The target is a nucleotidase from the unclassified Parcubacteria group.

Target sequence: MKHAPKKSNAFLWTKIGIDIDGVLIDFTDMKVRLAKRLGYCIRPHETHGVVLKKIMSRHNYEKLQRHIYGKATLALPPVAGAIKGFTYLSSRADVYVISRREAGRHYPRQWFAAHFHSFPQERIFFVGRDEYKERIAKRLGLEVFLDDRLSVLKGLPSVRQKFLLDPHSVFTKLPHGINRISSWPQFMRRVKRFL

Starting binder: DDDDDDEDDEEELRRLLRRFEERGDDDEDSDEAEEVFIDAQFLALRRGIPFNRDLLLFILKNFLEESGRSASSFTIEDLRRLAREYEEERARQ

Here is the predicted structure of the unmutated complex.
Amino acid sequence: MKHAPKKSNAFLWTKIGIDIDGVLIDFTDMKVRLAKRLGYCIRPHETHGVVLKKIMSRHNYEKLQRHIYGKATLALPPVAGAIKGFTYLSSRADVYVISRREAGRHYPRQWFAAHFHSFPQERIFFVGRDEYKERIAKRLGLEVFLDDRLSVLKGLPSVRQKFLLDPHSVFTKLPHGINRISSWPQFMRRVKRFL
Amino acid sequence: DDDDDDEDDEEELRRLLRRFEERGDDDEDSDEAEEVFIDAQFLALRRGIPFNRDLLLFILKNFLEESGRSASSFTIEDLRRLAREYEEERARQ
Repeated sequence: MKHAPKKSNAFLWTKIGIDIDGVLIDFTDMKVRLAKRLGYCIRPHETHGVVLKKIMSRHNYEKLQRHIYGKATLALPPVAGAIKGFTYLSSRADVYVISRREAGRHYPRQWFAAHFHSFPQERIFFVGRDEYKERIAKRLGLEVFLDDRLSVLKGLPSVRQKFLLDPHSVFTKLPHGINRISSWPQFMRRVKRFL
Repeated sequence: DDDDDDEDDEEELRRLLRRFEERGDDDEDSDEAEEVFIDAQFLALRRGIPFNRDLLLFILKNFLEESGRSASSFTIEDLRRLAREYEEERARQ
């Protein structure tokens, strides 16, 4: 049996939500290269959408977005530490994945199958807009959520433990109740004792 | 009693397909379409079937439109078959 019985303990975090893009899938190198082809010399710390939207024209940003969320997804590497961290979480807790991808594209499912082949695909949820993540999180009873977008975490009132993956400190000030982390190892140090 | 659970899930699946069919082809991004997708994903979670928005669109095109069958005849076994066919088609691309 691939999964040990869960401990019955009211103090444990047993239901965990994880985003895909920017949390499991690393877009950094692809965004730097595509932006360069479009005439923008950007640094890795400028590739987060909040920053990149301020650098690129709307037209070119949309072209970049269409490319990276298409078939090119299959070639993207995992975020550093994500393979080990996600695998450990999945063996200790009920992990669900909730991602915003327009039109329910199959590419992130293929990517996920290639990097996490034993994870149940039915635990991967897609929404067309960020605000629908709360509906899924509430129905699942998620206790923890990890995302790289502050606006998403602010829209999750039903989730008590919110973690923002922000390795480049793109967001200078966080609201009360949102925990900044800079890496998967740091995230694991914060959550591991509660598993 | 497992047969009763299957009939309930099949009826819910048929209802979801009818809701999606009735909204029309041009309304794929509506709030109603999103609610159908969310409900379908939770049904799929209960049945252990991978589901996403593209699979639902694939079912609409290949079961309802091309085969001429109605949503009322759709079964869990149809879903498993179409999910397999969907993955095979994507793998060829």

All structures here are computed, and every binding outcome is a prediction drawn from a modelled interface, not a measurement.

The first trial gives the binder isoleucine in place of Arg23, serine in place of Ile38, glutamate in place of Asp39 and tyrosine in place of Phe42. It is now predicted to bind far less readily, and the model cannot place it reliably. In the starting design, our first reference, Ile38 and Phe42 on helix 2 cover a largely hydrophobic target patch: Ile38 rests on Tyr132 and Ile136, and Phe42 on Phe125, Ile136, Arg139 and Leu140. Serine removes nonpolar surface and tyrosine adds a hydroxyl that is costly to bury, so either could be responsible, though nothing separates the four mutations.

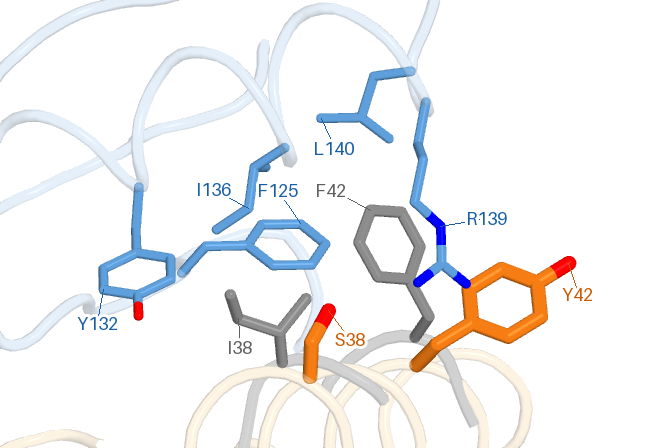
Serine for Ile38 and tyrosine for Phe42, laid onto the earlier pose near the target's Phe125, Tyr132, Ile136, Arg139 and Leu140, with old side chains gray, new ones orange and target residues blue. Each close-up shows one of several predicted models, with close polar atoms joined by dashes; a bond that most other predictions lack is treated as absent in the text.

Next is proline in place of Asp39, and predicted binding is sharply down, with no dependable complex. The aspartate forms a salt bridge with the target's Arg139. Proline has neither the charge nor the backbone NH that a helix needs, so it probably both removes the bridge and distorts helix 2.

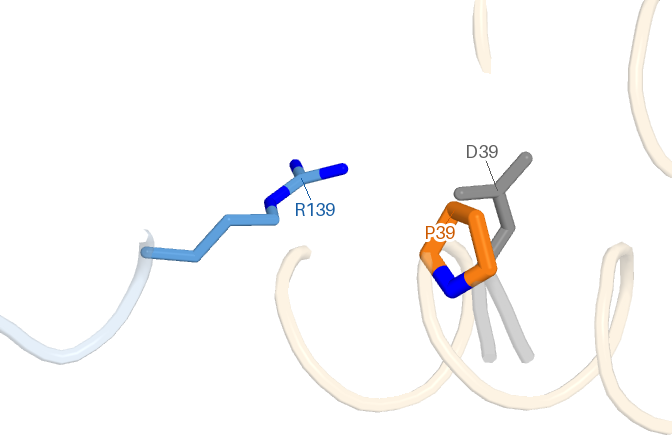
Proline for Asp39, with the target's Arg139.

The third trial combines glutamate in place of Asp39, valine in place of Ala40, valine in place of Leu45 and tyrosine in place of Asn52. The result is a tighter predicted binder than the reference. The longer Glu39 keeps the bridge to the target's Arg139 and also reaches Arg135. Tyr52, in the loop after helix 2, retains the asparagine's contact with the target's Arg109 and adds Gln121. Val45 stays against the target's Glu122 and Phe125 but gives up Tyr96 and Arg123, while Val40 makes no lasting contact.

Elsewhere, the binder's Glu34 gains a salt bridge to the target's Arg105 as the binder's Asp54 stops leaning on it, and the binder's Phe51 settles against Glu122. Less favorably, the binder's Arg46 approaches the target's like-charged Arg139. Better charge pairing and loop packing may explain the gain, but the credit is shared. All four mutations enter the reference.

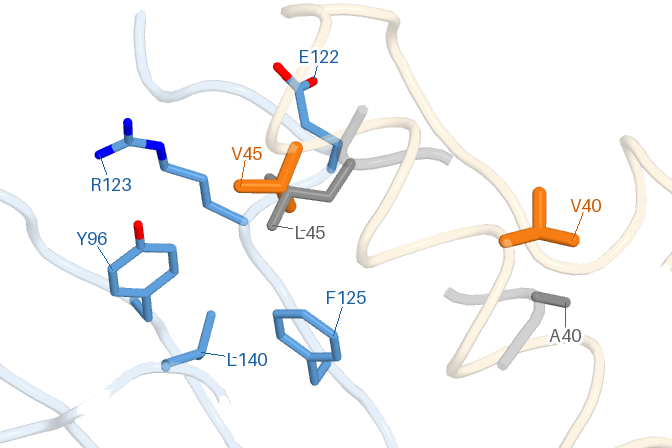
Valine for Leu45 and for Ala40, with the target's Tyr96, Glu122, Arg123, Phe125 and Leu140.

With lysine in place of Gly48, the binder is expected to hold the target more tightly than the reference does. Both residues only graze the target's Glu122 from the loop, and the binder's Glu39 actually loses its bridge to Arg135. A loose attraction between lysine and glutamate is conceivable, but the contacts do not explain the gain. Lys48 is carried forward.

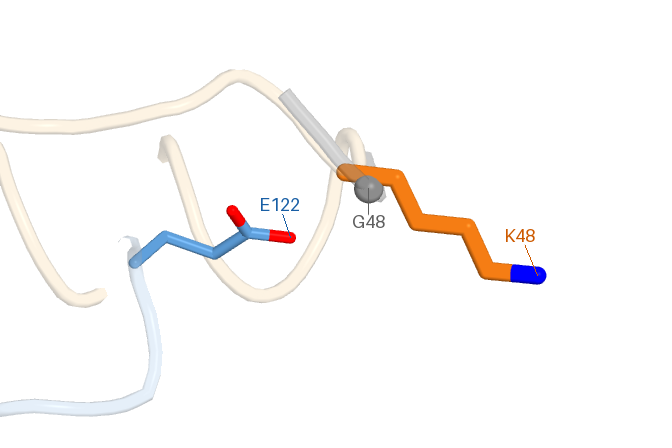
Lysine for Gly48, with the target's Glu122.

The next variant has tyrosine in place of Phe37, leucine in place of Phe42, isoleucine in place of Leu43 and glycine in place of Ser67. On the prediction, it binds more tightly than the reference. Only position 42 has steady contact with the target, where leucine keeps Phe125, Arg139 and Leu140 but lets go of Ile136. The binder's Val45 also picks up the target's Tyr96. A smaller hydrophobic side chain may let the helix sit better, although the other mutations could contribute indirectly. This becomes the reference.

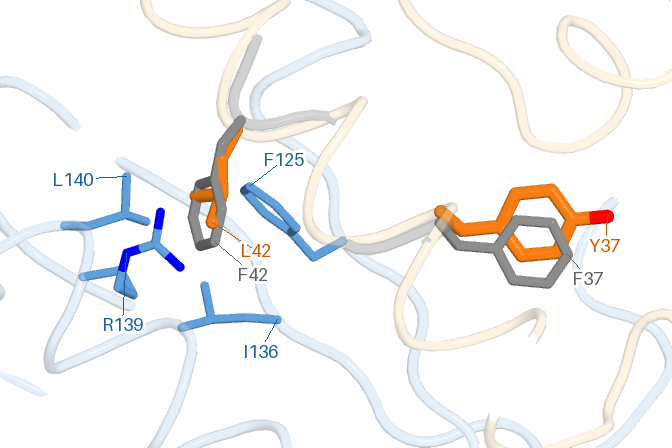
Leucine for Phe42 and tyrosine for Phe37, with the target's Phe125, Ile136, Arg139 and Leu140.

Now the binder takes glutamate in place of Asp26, proline in place of Glu28, isoleucine in place of Val36 and alanine in place of Leu60. It is predicted to bind much as before. None of these positions engages the target steadily, before or after. The binder's Val45 slips off the target's Tyr96 with no evident cost, suggesting that contact is dispensable. The reference stays.

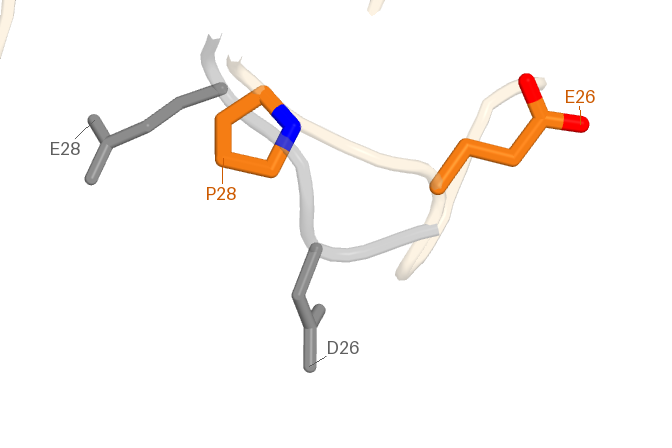
Glutamate for Asp26 and proline for Glu28, with the old binder laid onto the new pose and no target residue close enough to draw.

For aspartate in place of Ser72, the computed call is that binding is flat. Neither side chain in this loop holds on to the target, so the added charge has no obvious partner. The mutation is not kept.

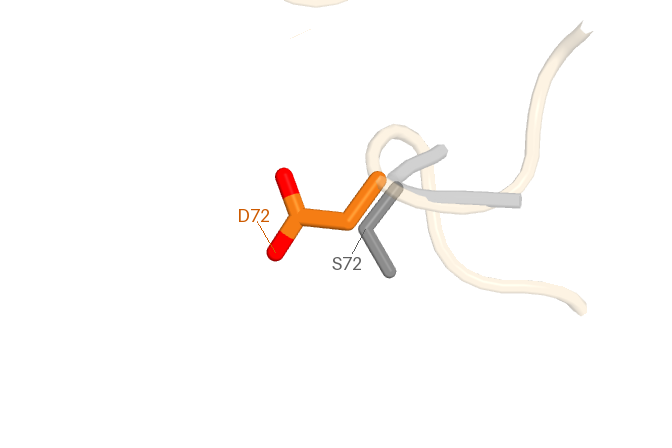
Aspartate for Ser72, with no target residue near enough to show.

The eighth trial evaluates asparagine in place of Asp31, phenylalanine in place of Glu35, alanine in place of Lys48 and lysine in place of Ile49. This is a far looser predicted binder than the reference, and its docking is uncertain. In the reference, Asp31 pairs with the target's Arg129, while Glu35 both lies against Arg135 and pairs with its charge. Neutral replacements cannot form these salt bridges, which is a plausible cause. However, the two loop mutations beside the target's Glu122 may also hurt, especially as one removes the lysine that helped earlier.

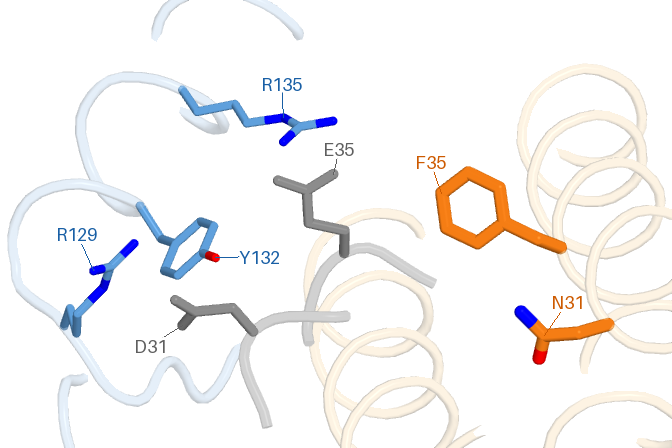
Asparagine for Asp31 and phenylalanine for Glu35, laid onto the earlier pose beside the target's Arg129, Tyr132 and Arg135.

After alanine in place of Glu35, leucine in place of Ile38, isoleucine in place of Phe51 and phenylalanine in place of Tyr52, the modelled grip is looser than the reference's. Ala35 loses the salt bridge and merely brushes the target's Arg135 and Tyr132. Leu38 keeps the target's Tyr132 but trades Ile136 for Val127, and the binder's Leu42 takes up Ile136. Ile51 still meets the target's Glu122, whereas Phe52, lacking the hydroxyl, leaves Gln121. The binder's Glu34 and Arg53 also lose their hold on the target's Arg105. The lost polar contacts seem the likeliest explanation, and the set is dropped.

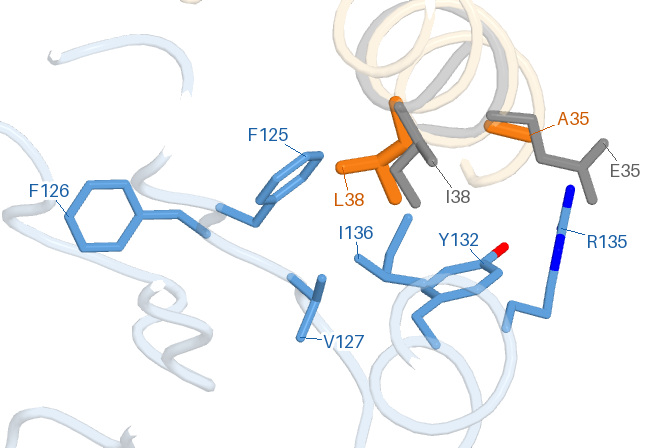
Leucine for Ile38 and alanine for Glu35, with target residues including Val127, Tyr132, Arg135 and Ile136.

Taken alone, leucine in place of Ile49 is expected to bind less tightly than the reference. Either residue only skims the target's Glu122, so the contacts offer no explanation. Moving the side chain's branch away from the backbone might change how the loop sits. Ile49 stays.

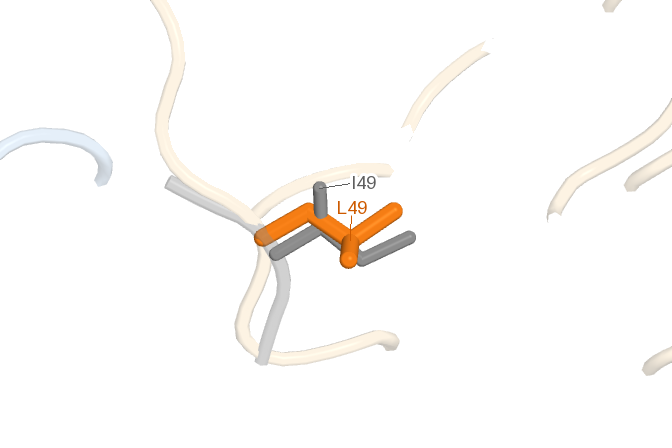
Leucine for Ile49, with no target residue close enough to draw.

Given just glutamate in place of Asp26, the binder is predicted to bind as before. The mutation keeps the charge and lengthens a loop side chain that has no regular target partner. It is not adopted.

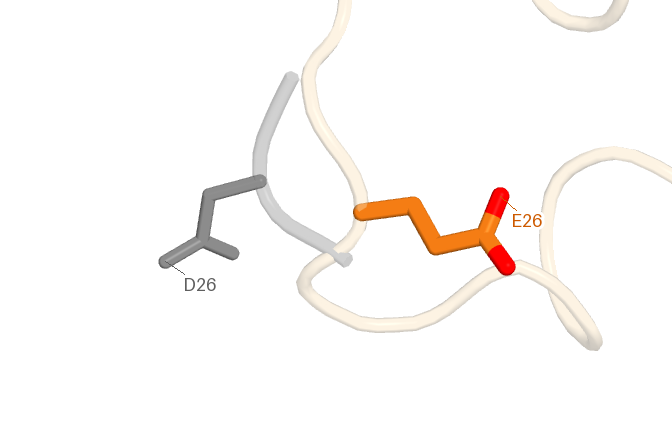
Glutamate for Asp26, with the old binder laid onto the new pose and no target residue in range.

Then come methionine in place of Glu35, methionine in place of Ile38, arginine in place of Glu39 and aspartate in place of Pro50. Predicted binding is far down, and no trustworthy pose emerges. The acids that paired with the target's Arg135 and Arg139 are gone, and the binder's new Arg39 would face a positive charge. Flexible methionine may also fit the target's Tyr132 and Ile136 less well, and the loop's new aspartate could repel its Glu122. Any of these could contribute.

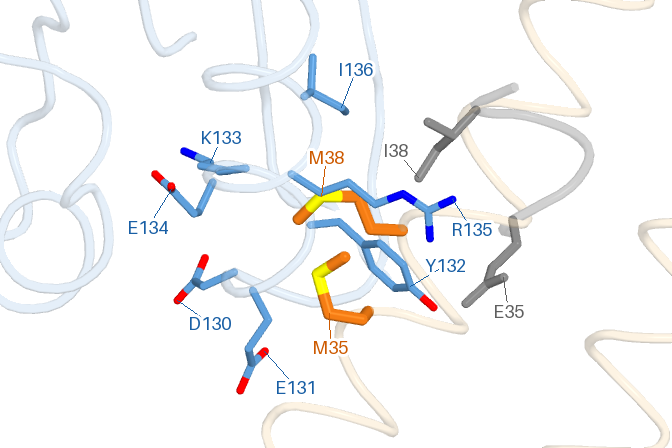
Methionine for Ile38 and for Glu35, laid onto the earlier pose near target residues including Tyr132, Arg135 and Ile136.

Another trial brings phenylalanine in place of Arg23, leucine in place of Gln41, serine in place of Ala44 and phenylalanine in place of Pro50. The outcome is a much weaker predicted binder than the reference, with no settled position on the target. Gln41 hydrogen-bonds to the target's backbone at Glu122 and Ile124 while lying against Glu122 and Phe125. Leucine cannot make those bonds, so it is the leading suspect. Still, Ala44 and Pro50 both border the target's Glu122, and losing proline could loosen the loop.

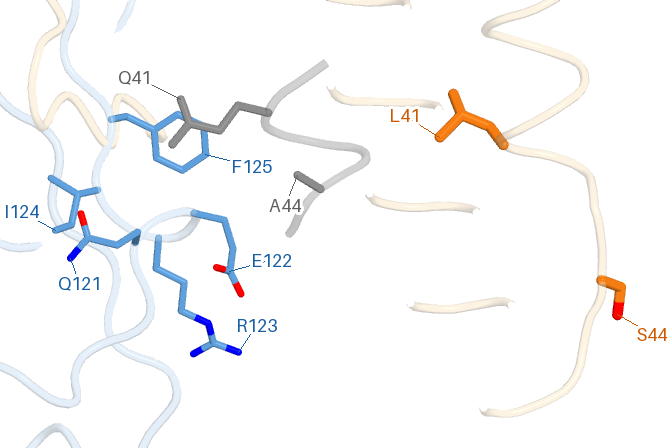
Leucine for Gln41 and serine for Ala44, laid onto the earlier pose beside the target's Gln121, Glu122, Arg123, Ile124 and Phe125.

With glutamate in place of Asp4, the binder is expected to hold on about as tightly as the reference does. This helix 1 position makes no sustained target contact with either acid, and the reference is unchanged.

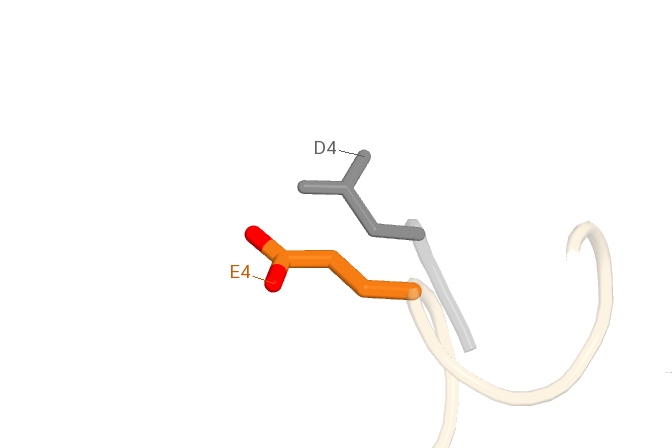
Glutamate for Asp4, with no target residue nearby to draw.

On its own, valine in place of Ile49 is predicted to bind about as tightly as the reference. It, too, only grazes the target's Glu122. Valine shares isoleucine's branch next to the backbone, which leucine lacks, so shape may matter more here than size. The reference keeps Ile49.

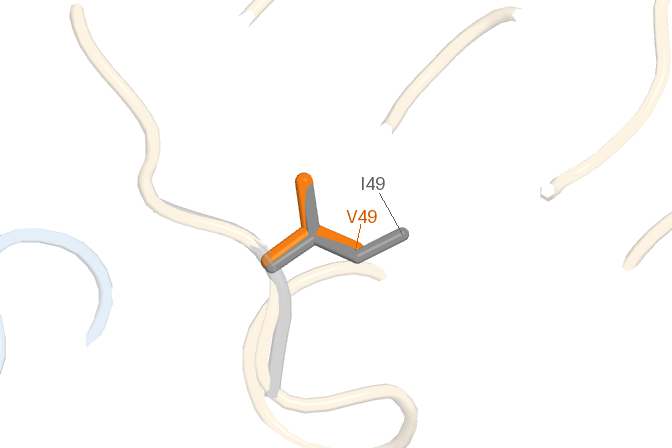
Valine for Ile49, with no target residue close enough to show.

The best design overall is the one from the fifth trial, which has a confidently modelled interface and is predicted to bind far better than the start. It carries Tyr37, Glu39, Val40, Leu42, Ile43, Val45, Lys48, Tyr52 and Gly67.

Final binder: DDDDDDEDDEEELRRLLRRFEERGDDDEDSDEAEEVYIEVQLIAVRRKIPFYRDLLLFILKNFLEEGGRSASSFTIEDLRRLAREYEEERARQ

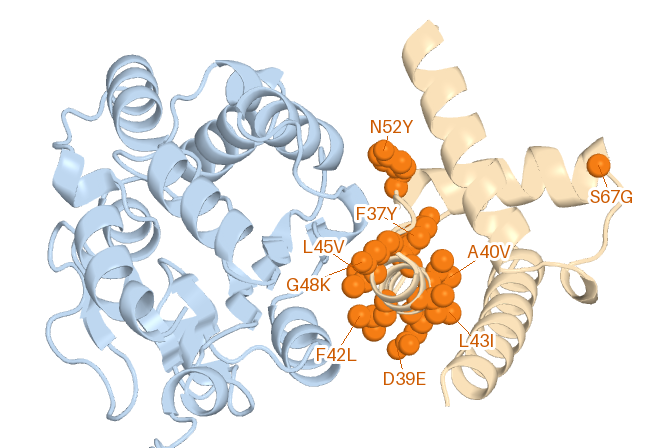
The final complex, with the target pale blue, the binder pale orange and side chains that differ from the start as orange spheres.

Against this target, the predictions favor a helix with a hydrophobic center bordered by acids. The binder's Asp31, Glu34, Glu35 and Glu39 pair with the target's Arg129, Arg105, Arg135 and Arg139, respectively. Its Ile38, Leu42 and Val45 supply aliphatic side chains for the patch around the target's Phe125, Tyr132, Ile136 and Leu140, and its Gln41 provides an amide for the exposed target backbone. In the following loop, the favored binder has lysine at 48, isoleucine or valine at 49, and Phe51 and Tyr52 against the target's Glu122 and Gln121.

The predictions argue against proline at binder position 39 and leucine at 49, both tested alone. With less certainty, since the evidence comes from combined mutations, they also disfavor neutralizing or reversing the interface acids, putting hydroxyl groups at 38 and 42, and removing the amide at 41.